Q: The target is a SinR family protein from the Patescibacteria group, possibly just one domain of it, and the binder is a 90-residue minibinder.

Target sequence: MKTYLISYDLIKPETSPEYTRLINLIKTAKFWAKPLESVWLIKSPLGSMEILNQLRTAMDSNDKILVIEITNNWASLNLPQQVTEWMKQGL

Starting binder: NEEARRILNYLRARARELAPGQEEKIRELEAAPDPEVGKPEYAEARLFIAIFLALDELEEAIERGDEERIRKLISNIILEINMAEAMQAQ

A model of the two together, with the target as the first chain:
């Protein structure tokens, strides 16, 4: 299991109906948390390119996305408590 | 085209065969406030939601003749159905 940060910059608001599939694809990861509006943390056995290829199918060609493997060295301010508890279990 | 429509009908039928065990969870997810942290037991239901949305998009792409989008959607839906089959076999 690897832990990834997913961050995107969408040309339409994330709440737009077009992105409903994108959000559900991210949530297909058994373990995920949403620390910020455009940021997800997920645990996955897949590589970063495999994750990207799945997600890009639900994105516009002009949307931007980063998928990056992260380690357990983090700090936070004012994140939701359930998110920080999720992160404390180990990245 | 006629081949793409046949593939759409097949994939939609296959997804409907696999989904019945997840219908309650799909309804729960559609009715509930969006959480900030996921639970493993909903992963399969989320996959089916994504599959059915992609099938709807495929139907629309077929109607407008968008051949590039048709090809990409078919490939991705097949992979997602394979993921659902793998989840159920465990």
């Amino acid at each position: 299991m690897k832990t990834y940060l997913i961050s995107y910059d969408l040309i339409k608001p994330e709440t737009s109906p077009e992105y409903t599939r994108l959000i559900n694809l991210i949530k297909t990861a058994k373990f995920w948390a949403k620390p910020l509006e455009s940021v997800w943390l997920i645990k996955s056995p897949l590589g970063s390119m495999e994750i990207l290829n799945q997600l890009r199918t639900a994105m516009d060609s002009n949307d931007k996305i980063l998928v990056i493997e992260i380690t357990n060295n983090w700090a936070s301010l004012n994140l939701p408590q359930q998110v920080t508890e999720w992160m404390k279990q180990g990245l | 085209n006629e081949e793409a429509r046949r593939i759409l009908n097949y994939l939609r039928a296959r997804a409907r065969e696999l989904a019945p065990g997840q219908e309650e969870k799909i309804r729960e997810l559609e009715a509930a406030p969006d959480p900030e942290v996921g639970k493993p037991e909903y992963a399969e239901a989320r996959l089916f939601i994504a599959i059915f949305l992609a099938l709807d998009e495929l139907e629309e792409a077929i109607e407008r003749g968008d051949e590039e989008r048709i090809r990409k959607l078919i490939s991705n839906i097949i992979l997602e159905i394979n993921m659902a089959e793998a989840m159920q076999a465990q």

What is the site like?

A: It combines a helical surface, including target R21, N24, L25, K27, T28 and T57, with a strand around target W32. The binder's third and fourth helices cover the helical part, and a binder loop runs along the strand. Every structure and binding effect here is computed, not measured.

Q: Each step changes the best design so far, the parent sequence. What does A50L do in the third helix?

A: Predicted binding is weaker. Alanine rests against target L25, and leucine also reaches target R21 and N24, but binder I49 and L53 lose their packing. The larger side chain seems to gain contacts at its neighbors' expense.

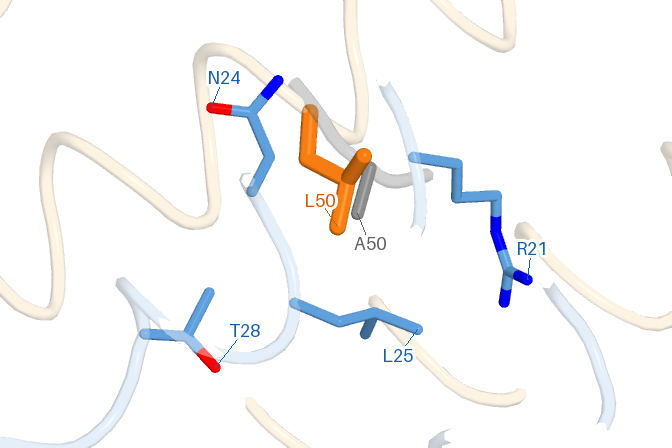
A50L beside target R21, N24, L25 and T28, with the old side chain gray, the new one orange and target residues blue. Each close-up shows one of several predicted models, with close polar atoms joined by dashes; only those that persist from model to model count as bonds in the text.

Q: What about P40Q, at the start of that helix?

A: Predicted affinity falls. Proline touches target K30 and F31, while glutamine keeps only K30. The compact ring probably suits the aromatic neighbor better than a flexible polar chain does.

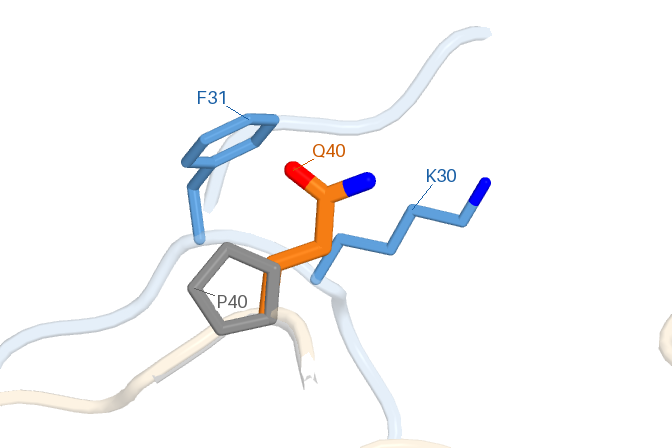
P40Q with target K30 and F31.

Q: And L53R, further along?

A: It is far inferior by the score. Leucine lies against target T20 and R21, but with arginine the model gives no reliable placement. Repulsion from target R21 is plausible, though there are no new contacts to check that against.

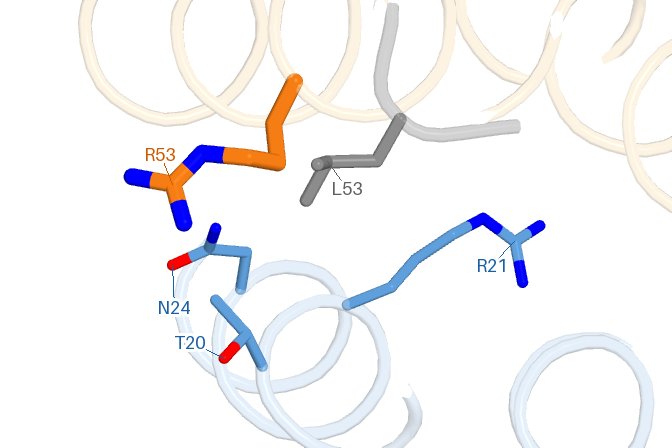
L53R near target T20, R21 and N24.

Q: How does R46Y fare in the same helix?

A: Predicted affinity rises, and the swap enters the parent sequence. Arginine hydrogen-bonds to target N24 but puts a positive charge beside target K27. Tyrosine gives up that bond, stays against K27 and reaches target W32. Relief of repulsion and aromatic packing probably both help. Elsewhere, binder E57 gains a salt bridge to target R21, although the positive binder R69 also comes near R21.

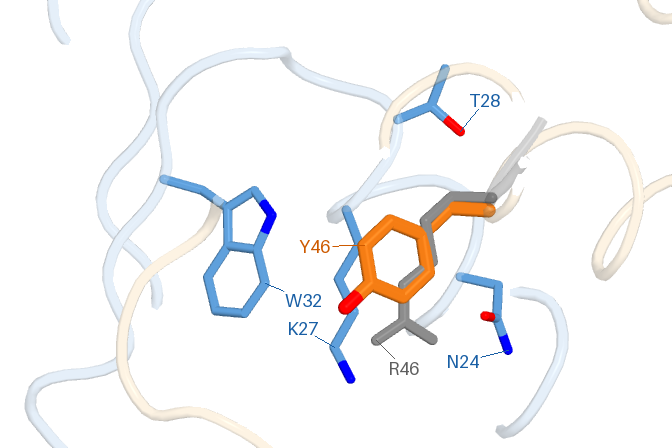
R46Y among target N24, K27, T28 and W32.

Q: What happens next door with L47Y?

A: Predicted binding is much weaker. Either residue touches target T28, but binder Y46 now trades target W32 for T28, and binder E57 loses its bridge to target R21. The bulky ring may shift how the helix sits.

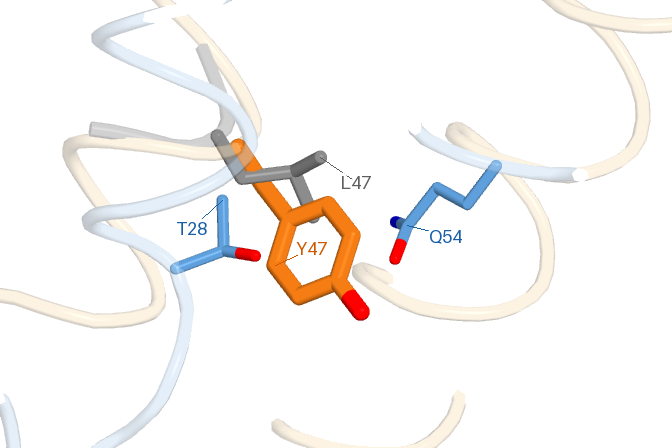
L47Y with target T28 and Q54.

Q: What does V37Y do in the loop?

A: It is computed to be unfavorable. Valine nestles among target A33, Q82, V83 and W86, whereas tyrosine loses V83 and W86. This largely hydrophobic recess appears to fit a short, branched side chain better.

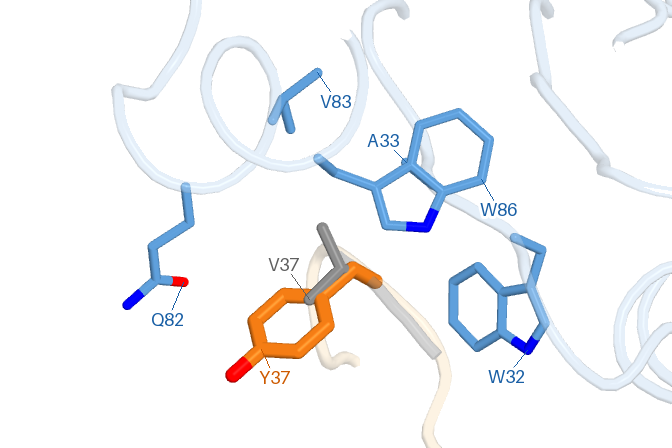
V37Y amid target W32, A33, Q82, V83 and W86.

Q: And N76D, in the fourth helix?

A: Predicted binding is stronger, so the parent sequence becomes R46Y/N76D. Both side chains lie against target T57, and binder E80 gains packing with target L25 and T57. Aspartate adds a negative charge with little change in shape, which may suit the region around target R21, though no new salt bridge appears at this step.

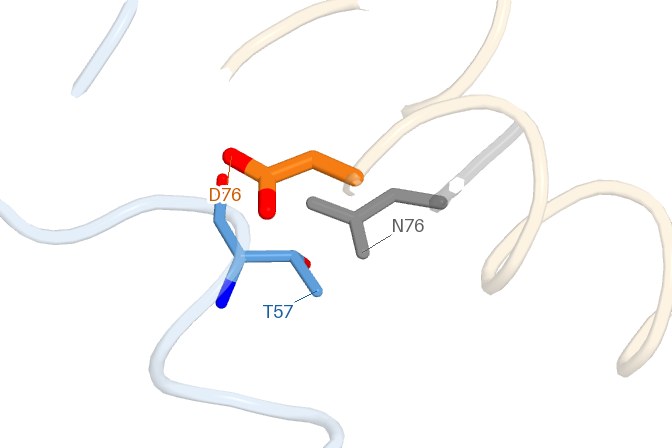
N76D beside target T57.

Q: Back in the third helix, what about P40L?

A: Predicted affinity is much lower. Like glutamine, leucine keeps target K30 and loses F31. Binder A43 also leaves target T28, and binder R69 loses a salt bridge to target E18. Since a polar and a hydrophobic replacement both suffer, proline's shape or backbone rigidity is probably what matters.

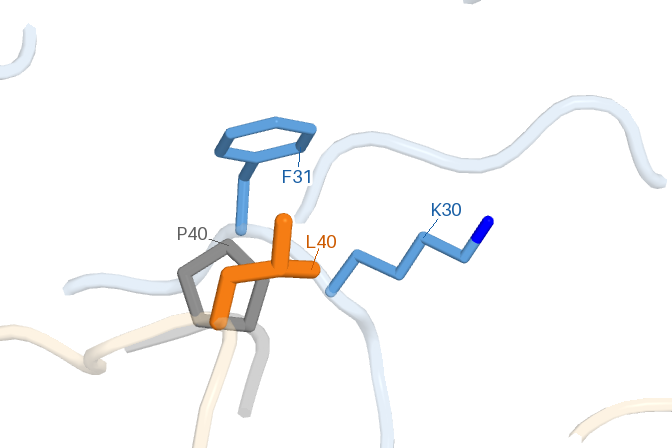
P40L with target K30 and F31.

Q: How does P35V do in the loop?

A: It is inferior by the score. Valine touches target W32 just as proline does, but binder D34 loses its salt bridge to target K27, and binder V37 slips off target A33. Proline may hold the loop in a shape that positions those neighbors.

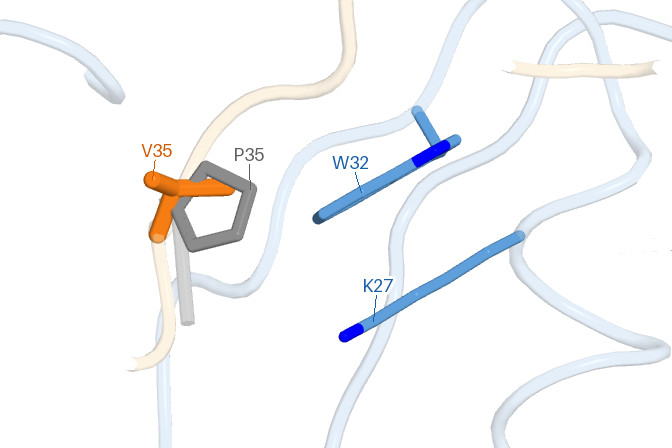
P35V near target K27 and W32.

Q: What comes of A43L, in the third helix?

A: Predicted affinity falls sharply. Leucine retains alanine's contacts with target T28 and K30, but in the fourth helix binder L79 and E80 lose packing with target T57, and binder M83 leaves target Q54. Extra bulk here may lever that helix away.

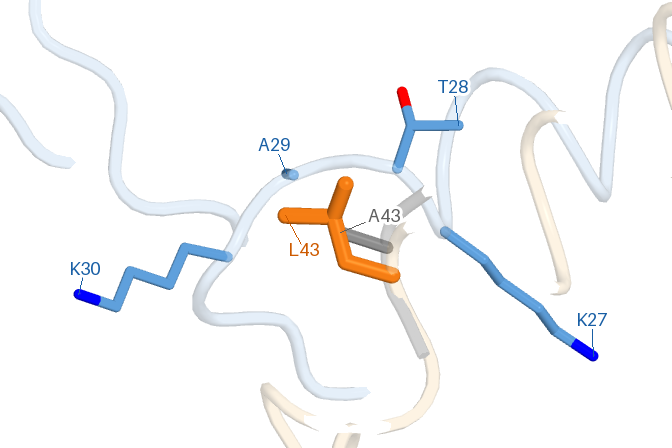
A43L alongside target K27, T28, A29 and K30.

Q: And E3L, in the first helix?

A: Predicted binding is weaker. Neither residue has a consistent contact with the target. Binder E80 loses its packing with target T57, but the contacts offer no clear link between that and the swap.

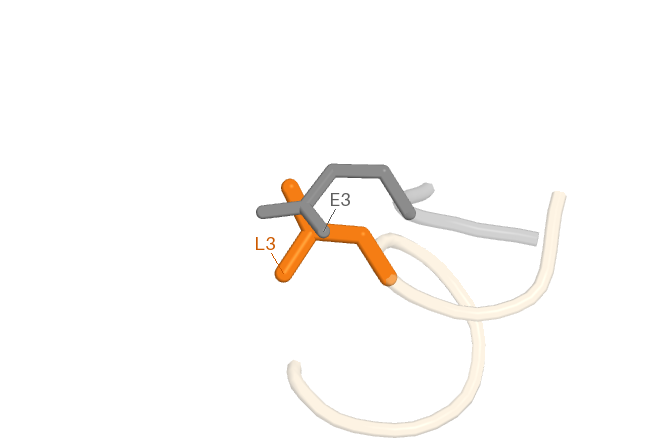
E3L, with no target residue near enough to be drawn.

Q: What does M83R do in the fourth helix?

A: Predicted affinity is about the same, and the parent sequence keeps methionine. Arginine preserves the contact with target Q54 and adds a hydrogen bond to target T28. Losses elsewhere may offset this, including binder K72's hydrogen bond to the backbone of target M59 and binder E80's packing with target L25.

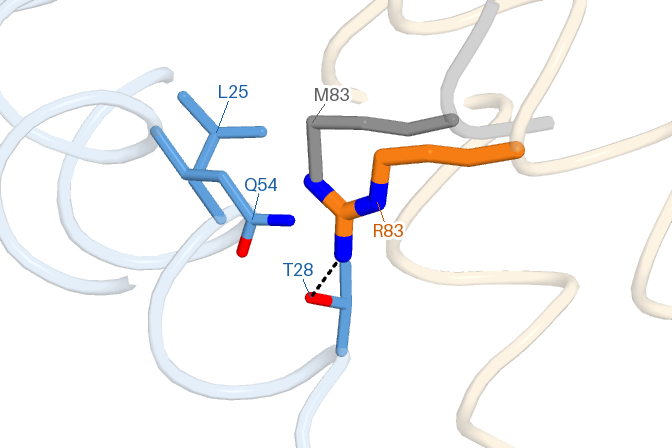
M83R with target L25, T28 and Q54.

Q: What about E80Y, one turn earlier?

A: It is superior by the score and is carried forward. Glutamate forms a salt bridge with target R21, touches target L25 and T57, and hydrogen-bonds to T57. Tyrosine keeps the L25 and T57 interactions while both lying against R21 and hydrogen-bonding to it.

Binder D76 now supplies a salt bridge to target R21, so the ring may add packing while its neighbor takes over the charge pairing. Binder K72 also moves its backbone partner from target M59 to T57, coming near the like-charged R21, and binder L79 leaves T57.

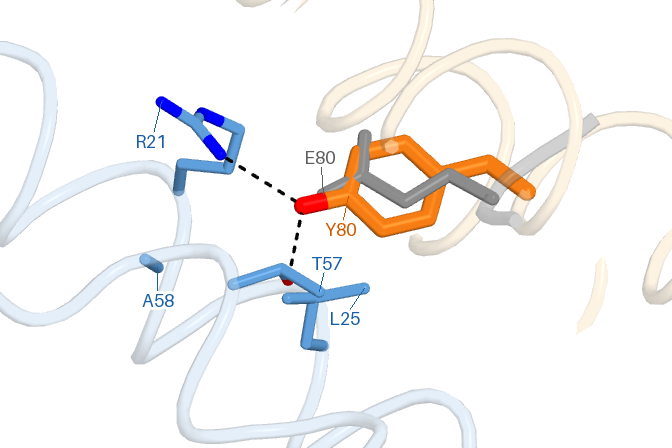
E80Y among target R21, L25, T57 and A58.

Q: How does E36N fare in the loop?

A: Predicted binding is essentially unchanged, so glutamate stays. Asparagine loses the contact with target P80 but keeps the hydrogen bond to target K34. That bond joins the two backbones, so it need not depend on a particular side chain.

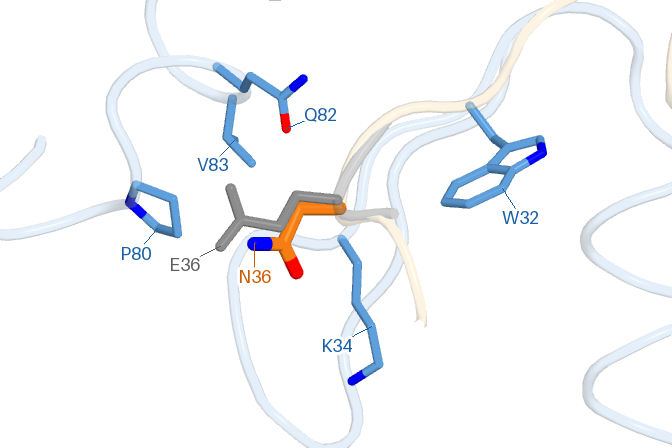
E36N near target W32, K34, P80, Q82 and V83.

Q: And E36Y?

A: Predicted affinity again holds level, and the swap is not kept. Tyrosine preserves both of glutamate's interactions and adds target Q82 and V83. Since neither less nor more packing makes a clear difference, this position probably contributes mainly through its backbone.

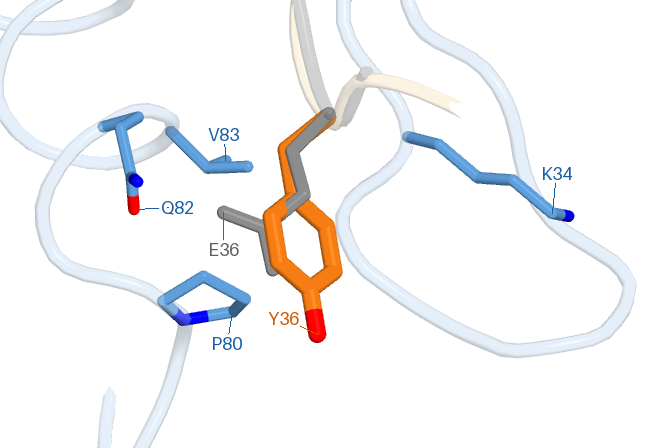
E36Y with target K34, P80, Q82 and V83.

Q: What happens with Y80H in the fourth helix?

A: Predicted affinity is lower. Histidine keeps the interactions with target L25 and T57 but loses those with target R21, and binder D76's bridge to R21 goes too. The shorter ring apparently cannot span the patch as tyrosine does.

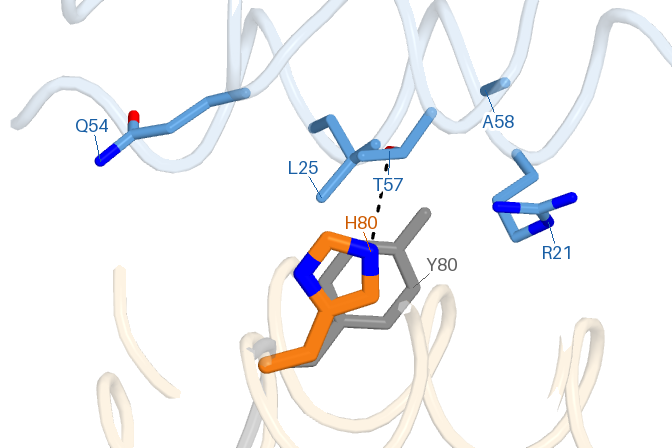
Y80H amid target R21, L25, Q54, T57 and A58.

Q: What about A54L, in the third helix?

A: It is computed to be strongly unfavorable. Both residues touch target R21, but binder Y46, A50 and L53 lose target W32, L25 and T20 respectively. Losses spread along the helix suggest that leucine props it away from the surface.

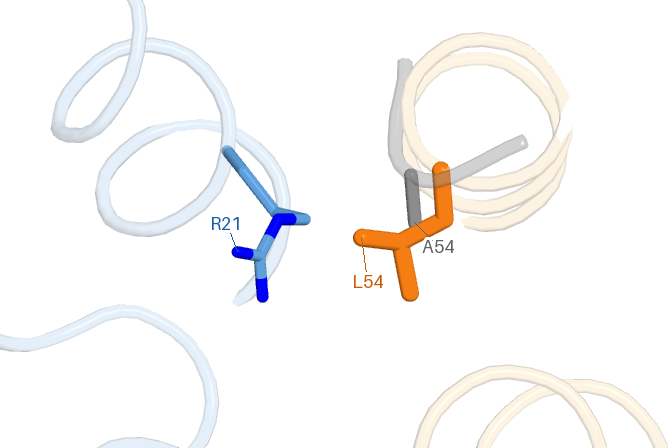
A54L beside target R21.

Q: And K39L, in the loop?

A: Predicted binding hardly changes, and lysine stays. Either side chain only grazes target K30. Target E18 loses both a salt bridge with binder R69 and a like-charge encounter with binder E57, effects that may cancel.

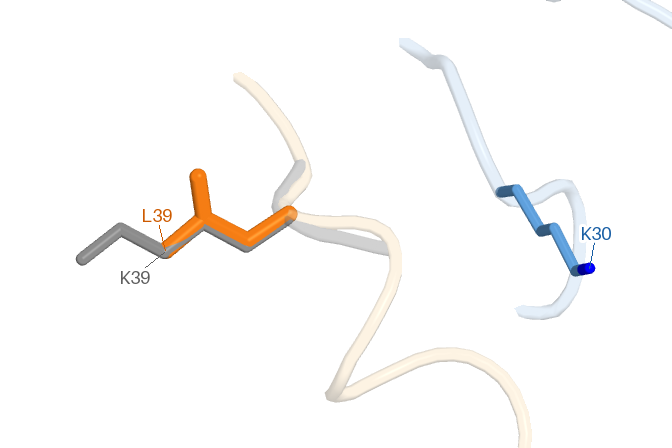
K39L near target K30.

Q: Which design is best overall?

A: R46Y/N76D/E80Y. Its predicted binding is far stronger than that of the starting binder, and its interface is modelled with confidence.

Final binder: NEEARRILNYLRARARELAPGQEEKIRELEAAPDPEVGKPEYAEAYLFIAIFLALDELEEAIERGDEERIRKLISDIILYINMAEAMQAQ

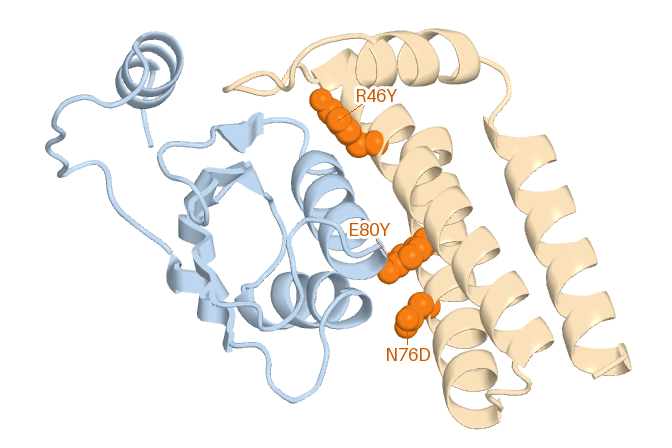
The whole final complex, with the target pale blue, the binder pale orange and the side chains changed by R46Y/N76D/E80Y as orange spheres.

Q: What does this target want from a binder?

A: The predictions favor tyrosine at binder position 46, against target K27 and W32, and at binder position 80, spanning target R21, L25 and T57. They also favor acidic partners for target R21, supplied by binder D76 and E57. Near the target strand, they prefer the rigid binder P35 and P40 and the compact V37, while binder E36 and G38 provide backbone hydrogen bonds. Binder positions 36, 39 and 83 tolerate the swaps tried.

They argue against arginine at binder positions 46 and 53, near the target's positive charges, and against extra bulk where the third helix already fits closely. There they favor keeping alanine at 43, 50 and 54 and leucine at 47, because larger side chains hold their own contacts while costing others across the interface.